# Side chains at the interface of a CHCHD7 minibinder

A tyrosine on a loop between helices is the landmark of this site on coiled-coil-helix-coiled-coil-helix domain-containing protein 7 (CHCHD7) from Sauria.

Target sequence: MTLHRGVIFKVPPQTNIFMPRKLQRLRDHDINPCLVEADASSKCMDKNNYNRDACTLYFLKYKSCKKFWNGIVMQRRKDGIKPDMPTAEEREKILASIGRIPY

The starting design is a helical minibinder of 82 residues: MTKEEAIELIKILKVQLFLMDGNEDEAEDIAEIQRQAERVVDFVGNPDFRREFEEVKKLPLKPRKDALGELLVKILKFLQAQ

Predicted structure:
Amino acid sequence: MTLHRGVIFKVPPQTNIFMPRKLQRLRDHDINPCLVEADASSKCMDKNNYNRDACTLYFLKYKSCKKFWNGIVMQRRKDGIKPDMPTAEEREKILASIGRIPY
Amino acid sequence: MTKEEAIELIKILKVQLFLMDGNEDEAEDIAEIQRQAERVVDFVGNPDFRREFEEVKKLPLKPRKDALGELLVKILKFLQAQ
Repeated sequence: MTLHRGVIFKVPPQTNIFMPRKLQRLRDHDINPCLVEADASSKCMDKNNYNRDACTLYFLKYKSCKKFWNGIVMQRRKDGIKPDMPTAEEREKILASIGRIPY
Repeated sequence: MTKEEAIELIKILKVQLFLMDGNEDEAEDIAEIQRQAERVVDFVGNPDFRREFEEVKKLPLKPRKDALGELLVKILKFLQAQ
């Protein structure tokens, strides 16, 4: 299987010079485990003229994703494992071990 | 700042606000988004948007997050109509 680590998950593009570094972490796939779900929510908003109510299920999926990974972070902190948030590569291994997307 | 840069920035900022819960652990991120939104308000120079932004700044964190997102959508539609 070809590694696609730097293809779709290297976000944001470095062309947006108005995005401050503090906000760029929200788009970094090694920090934000739910970037796919965030992008799906964004696409839904764009298609629905920014009507939040039309996209509620996408927002719920994002929040479910965040809840799952926050649980993993809390367990890793308890166990003294670093980094607290698994990297994108580590997260792929965790999901593979579960055998399905739990969110 | 150009019109196109403002539109792109608004698209990013509004989605981030809608995905947030508005809890205190998000307060610093919301404050930074608010600072970036003010740059857009300054760029547009519309006194109605400025007046609304000043009212948004007075809100508690959670309603402020929601109101900021809605203001950014108004500005986005204004810019796209030009």

Binder helix 1 runs from target F18 and M19 to the helical surface around target A38, F59 and Y62, and joins helix 4 in contacting the tyrosine, Y50. Binder helix 2 lies along target P20, K22, L23 and R25.

All structures and outcomes here are model predictions rather than experimental results. Each variant is compared with its parent, the best design up to that point.

## L76Y

L76Y, in binder helix 4, leaves predicted binding about where it is and is not kept. Either side chain rests against target Y50. Binder K11 picks up that ring too, but the salt bridges from binder K14 to target D46 and from binder D66 to target R52 disappear, so the contacts rearrange without net benefit.

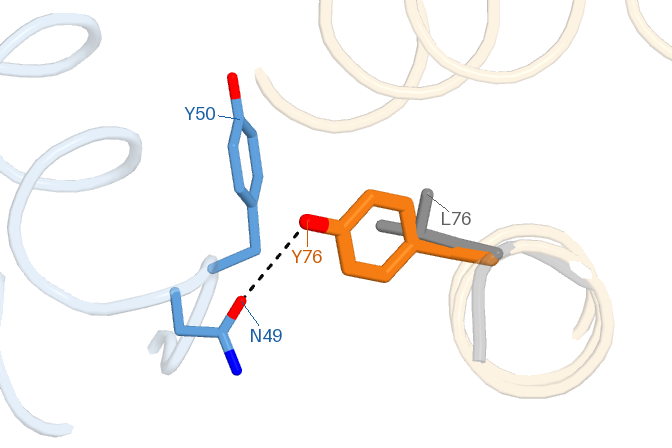
L76Y near target N49 and Y50, with the old binder laid onto the new pose: old side chain gray, new one orange, target residues blue. Dashes in these pictures mark polar contacts in a single prediction; a bond that most other predictions lack is treated as absent in the text.

## R35T

The calculation is indifferent to R35T in helix 2, and the parent stays. The arginine sits near another positive charge, target K22, whereas threonine makes no lasting contact. Removing the repulsion looks sensible, but water may already screen it.

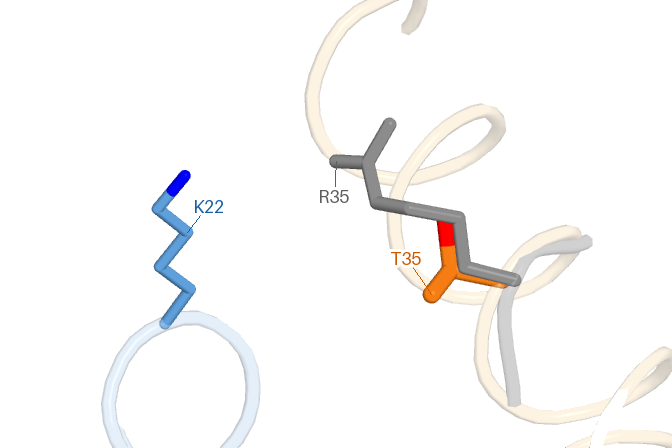
R35T beside target K22.

## L9I/D29F

L9I/D29F is a large predicted loss. In the parent, binder L9 in helix 1 lies against target F18, and binder D29 in helix 2 pairs with target R25. The variant cannot be placed reliably on the target, so its contacts cannot be read. A beta-branched residue in the helix, the missing carboxylate, or both could be responsible.

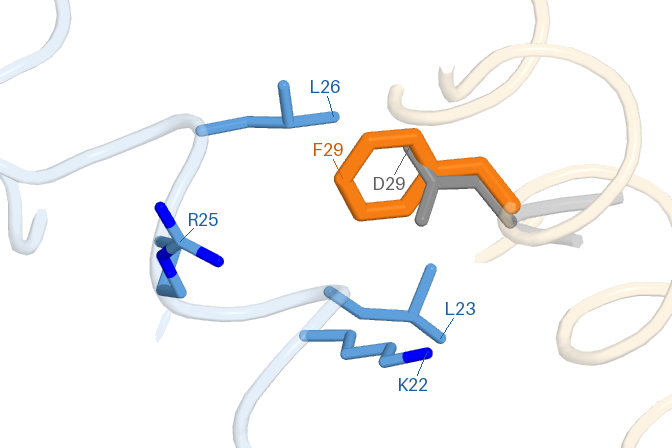
D29F with target K22, L23, R25 and L26.

## L19R/D25S

L19R/D25S is favored by the calculation and becomes the parent. Binder L19, at the end of helix 1, nestles against target A38, F59 and Y62. Arginine preserves that packing and adds hydrogen bonds to target S41, S42 and the A38 backbone. Its aliphatic stem and polar tip seem suited to a surface where aromatics adjoin serines.

Binder position 25 has no persistent target contact as either residue, and the salt bridges to target D46 and R52 are lost. Arginine is the likelier contributor, though this pair cannot establish that.

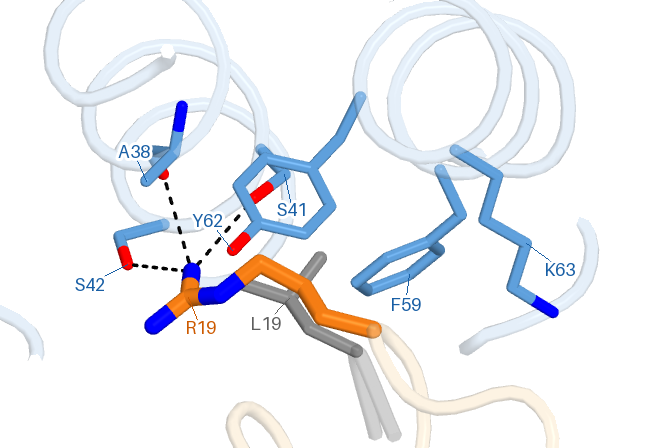
L19R among target A38, S41, S42, F59, Y62 and K63.

## Q16T

Q16T, in helix 1, is a predicted gain and is carried forward. Glutamine only grazes target M19 and L26, and threonine only grazes L26, so the contacts do not explain the improvement.

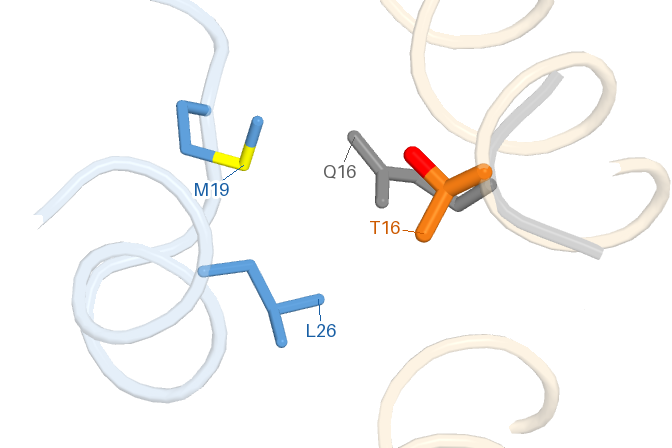
Q16T near target M19 and L26.

## R19L

Restoring leucine with R19L gives a much poorer predicted binder. Packing against target A38, F59 and Y62 survives, but the hydrogen bonds go and the binder shifts, with its L9 leaving target P20 and its K11 leaving target Y50. Since binder S25 is still present, this comparison isolates the arginine, whose polar tip plausibly holds this parent in register.

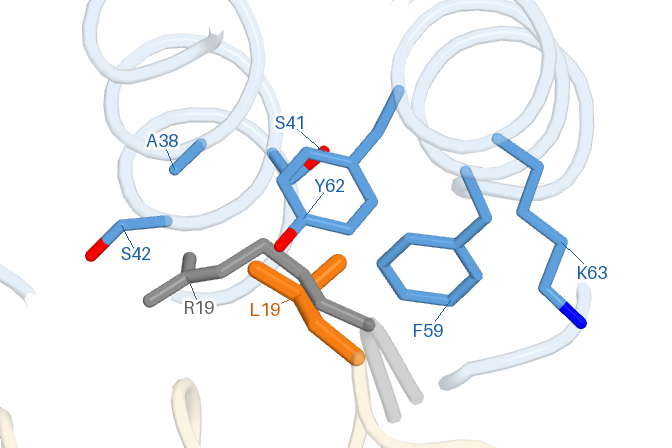
R19L with target A38, S41, S42, F59 and Y62.

## K77H

K77H makes no appreciable difference to the prediction, and lysine stays. Neither side chain at this helix 4 position keeps in contact with the target, which fits the neutral result.

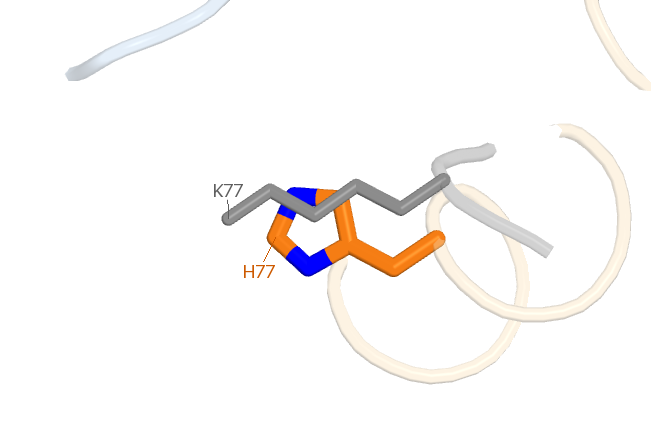
K77H, with no target residue near enough to be drawn.

## D21W

The calculation strongly disfavors D21W. The aspartate, in the loop after binder helix 1, forms a salt bridge with target K63. Tryptophan instead lies against target N32, P33, C34, K66, N70 and M85, and hydrogen-bonds to N70. The binder moves, its K11 and V15 lose target Y50, and its R19 ends up near the like charge of target R27. The indole's new contacts apparently come at the expense of the original fit.

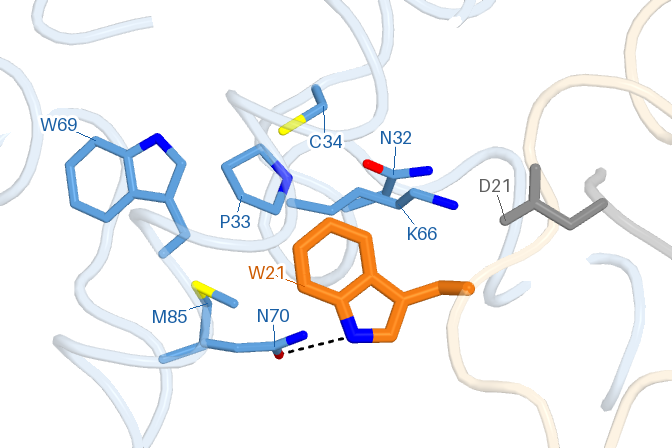
D21W with target N32, P33, C34, K66, N70 and M85, the old binder superposed on the new pose.

## L9F/Q36R

L9F/Q36R is expected to hurt badly. Binder L9 and Q36 both contact target P20 in the parent, from helices 1 and 2. Arginine maintains its contact, while phenylalanine leaves the proline and merely brushes target F18. Lost packing may be the cost, as may extra positive charge beside a basic stretch of the target; the two cannot be separated here.

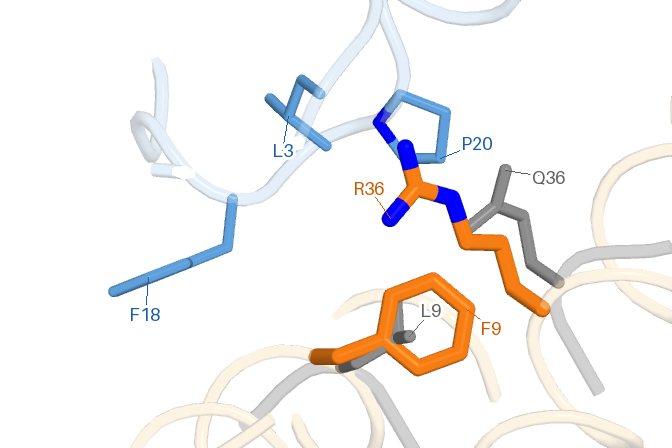
L9F/Q36R near target L3, F18 and P20.

## Q36M

Q36M alone is a predicted loss. Methionine still meets target P20, but binder L9 loses that proline and binder E32 comes away from target K22. The more hydrophobic side chain seems to unsettle its neighbors without adding a contact of its own.

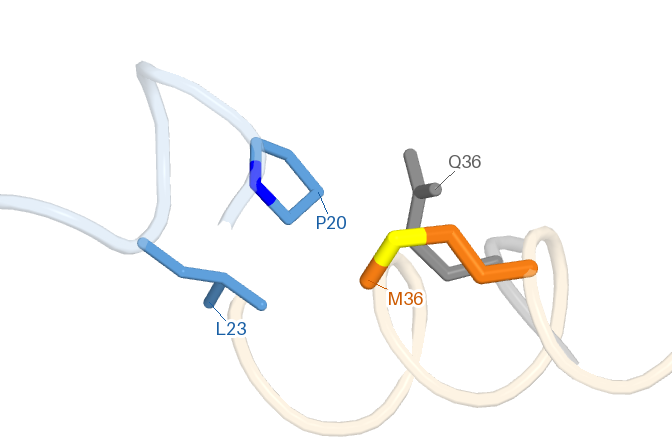
Q36M beside target P20 and L23.

## I12F

With I12F in helix 1, predicted binding falls sharply. Isoleucine sits against target F18 and M19. Phenylalanine keeps M19 and reaches target L23, L26 and R27, but gives up F18, and binder L9 slips off target P20. The ring is probably too bulky to preserve the local fit, even though it touches more of the target.

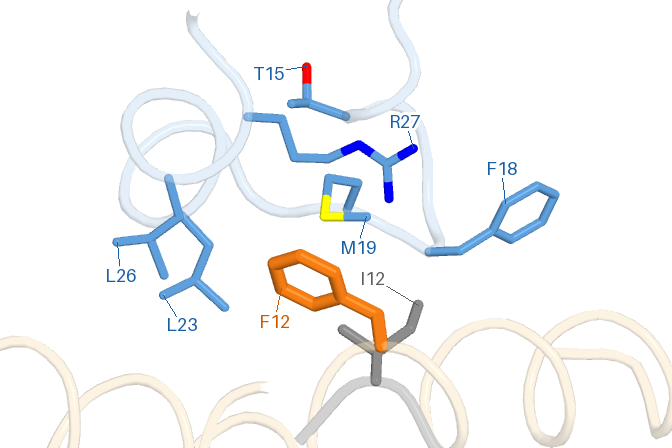
I12F among target F18, M19, L23, L26 and R27.

## K14I

K14I, also in helix 1, is a large predicted gain and becomes the parent. The lysine, whose starting salt bridge to target D46 is already gone, only skims target Y50. Isoleucine packs against that tyrosine, and a compact hydrocarbon likely covers the ring better than a flexible, charged chain.

Helix 4 also engages: binder D66 regains its salt bridge with target R52, and binder K77 hydrogen-bonds to the backbone of target N49. Binder V15 gives up its contact with target F59.

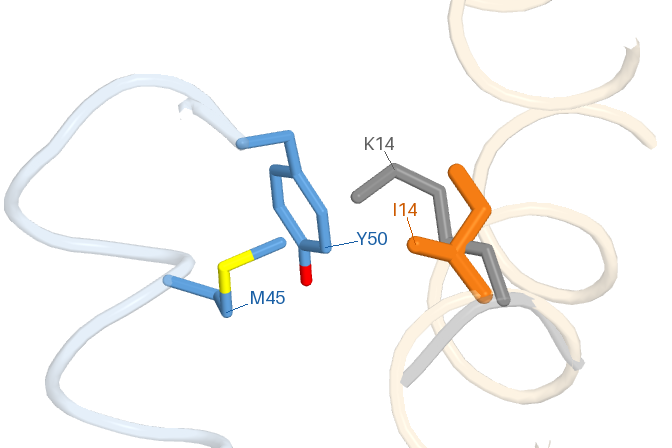
K14I with target M45 and Y50.

## R19M

R19M comes out level with the new parent in the calculation and is not adopted. Methionine lies against target A38, S41, F59 and Y62 without the arginine's hydrogen bonds, while binder V15 gains contact with target S41 and S42. Packing appears to be sufficient in this background.

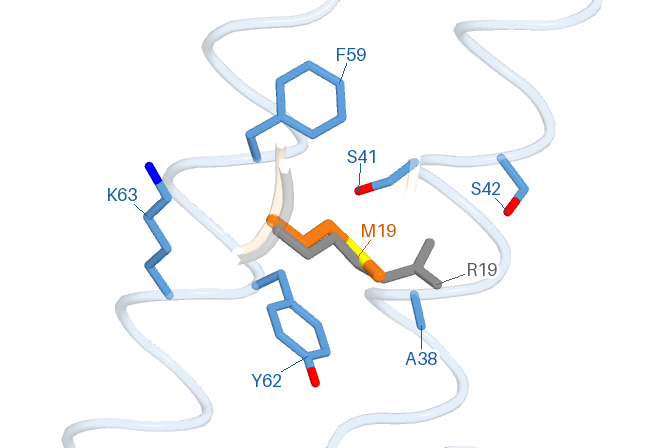
R19M among target A38, S41, S42, F59 and Y62.

## R35Q

R35Q is expected neither to help nor to hurt, so arginine remains. Glutamine removes the like charge near target K22 and finds no stable partner. As with threonine, the inference is that this repulsion costs little.

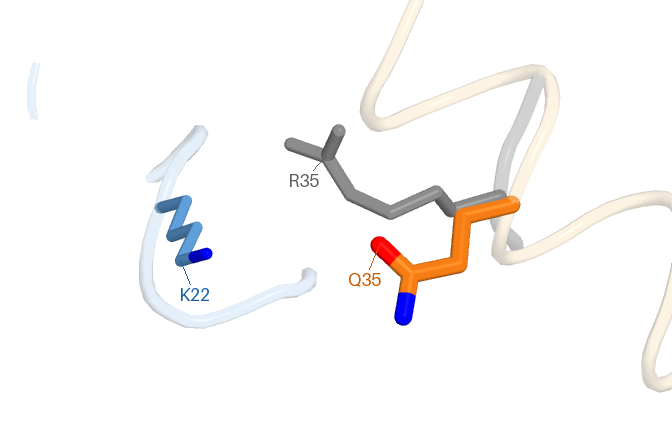
R35Q near target K22.

## I14D/D29F

I14D/D29F is a far poorer predicted binder. Binder D14 trades packing on target Y50 for a salt bridge with target R52. Binder F29 abandons target L23 and the salt bridge with R25, settling against target K22 and L26, and binder F18 also loses target M45.

Each substitution undoes a chemical match, one hydrophobic and one electrostatic. Both variants containing D29F fare badly, but neither tests it alone.

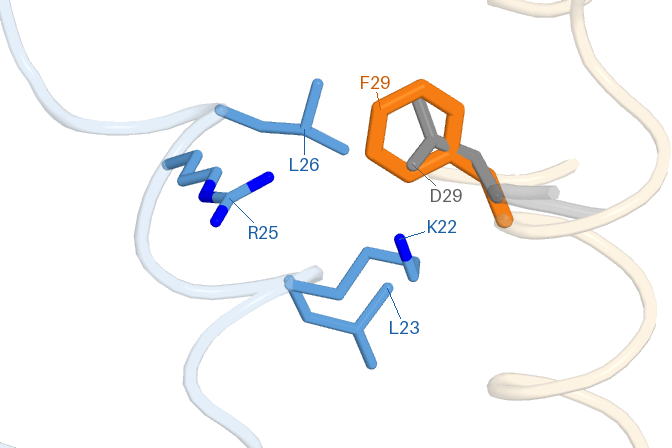
D29F beside target K22, L23, R25 and L26.

## R19Q

Predicted binding is essentially unchanged by R19Q, and the parent stands. Glutamine retains the packing on target A38, F59 and Y62 and the hydrogen bonds to target S41 and the A38 backbone. The bond to target S42 is lost, though binder V15 now touches that serine. The neutral amide's adequacy suggests that a positive charge is unnecessary here.

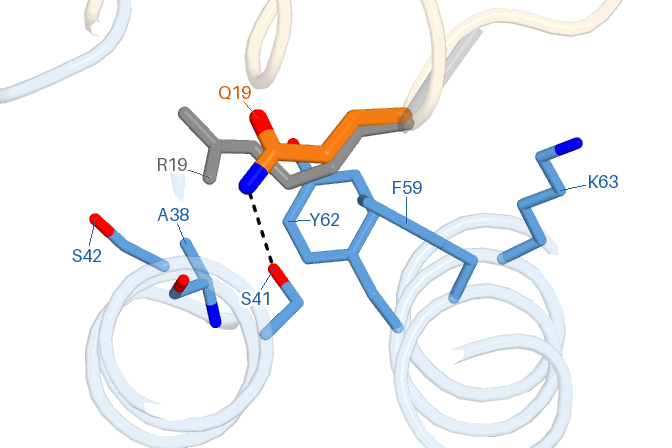
R19Q with target A38, S41, S42, F59 and Y62.

## Q36E

Q36E is neutral in the calculation and is not retained. Glutamate rests on target P20 as glutamine does. Taken with the methionine result, this suggests that the position prefers a polar side chain of glutamine's shape, with no reward for negative charge.

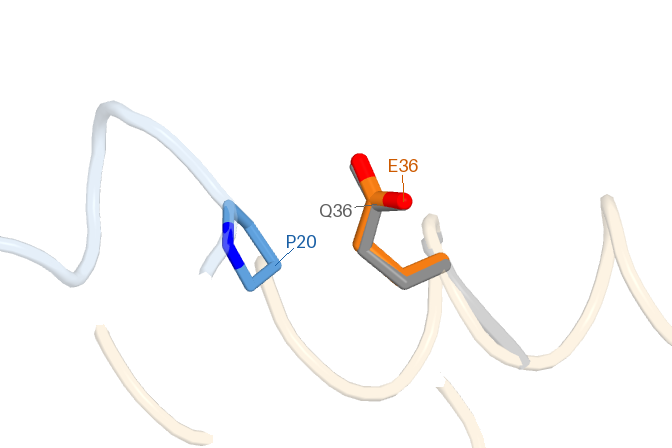
Q36E beside target P20.

## R19L in the I14 background

This time R19L is neither favored nor disfavored, and arginine is kept. Leucine again contacts target A38, F59 and Y62 without hydrogen bonds, but the pose holds and binder V15 gains target S42.

The parent in which this substitution is so costly differs only in having lysine at binder position 14. Better packing on target Y50 may therefore steady the binder enough to make the hydrogen bonds dispensable.

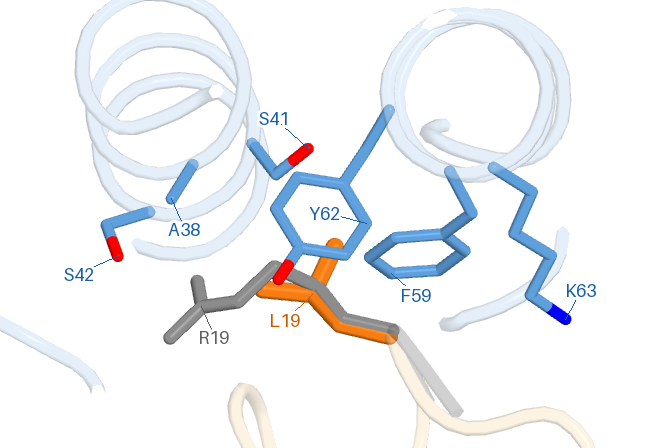
R19L among target A38, S41, S42, F59, Y62 and K63.

## E32D

E32D, in helix 2, is disfavored by the calculation. Glutamate lies along target K22 and L23, whereas aspartate, a methylene shorter, holds neither. The binder shifts, and its D29 loses both target L23 and the salt bridge to R25. With charge unchanged, the likely causes are shorter reach and aspartate's lower helix propensity.

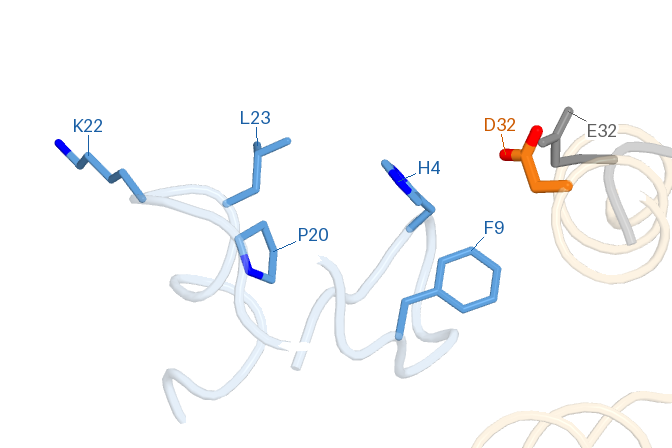
E32D with target H4, F9, P20, K22 and L23.

## The final design: K14I/Q16T/L19R/D25S

The best design of the series is a far better predicted binder than the start, and its interface is modelled with confidence.

Final sequence: MTKEEAIELIKILIVTLFRMDGNESEAEDIAEIQRQAERVVDFVGNPDFRREFEEVKKLPLKPRKDALGELLVKILKFLQAQ

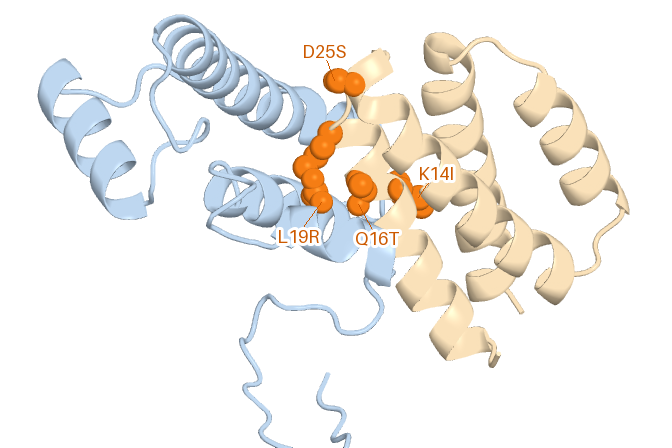
The whole final complex, with the target pale blue, the binder pale orange and side chains that differ from the start as orange spheres.

## What this target wants from a binder

The predictions favor hydrophobic packing around target Y50. Isoleucine at binder position 14 gives the clearest gain, with binder K11 and L76 also against the ring. Nearby, binder V15 and F18 cover target M45, although neither is varied.

At binder position 19 they favor a side chain that packs against target A38, F59 and Y62. Arginine, which also hydrogen-bonds there, is strongly preferred to leucine while binder position 14 is lysine. With isoleucine at 14, methionine, glutamine and leucine do about as well as arginine. Threonine is preferred to glutamine at binder position 16, for no evident structural reason.

Along target F18 to R25, the predictions favor keeping the existing fit: aliphatic side chains at binder positions 9 and 12, glutamate's full length at 32, and glutamine or glutamate at 36. Binder D29 opposite target R25 also looks worth preserving, though the evidence for it, as for binder L9, comes only from paired substitutions. Binder positions 35, 76 and 77 tolerate the replacements tried.

The changes to avoid are bulky aromatics at binder positions 12 and 21, and possibly 9 and 29, along with methionine at 36 and aspartate at 32. In these models, a larger side chain that finds new contacts often displaces the ones that hold the binder in place.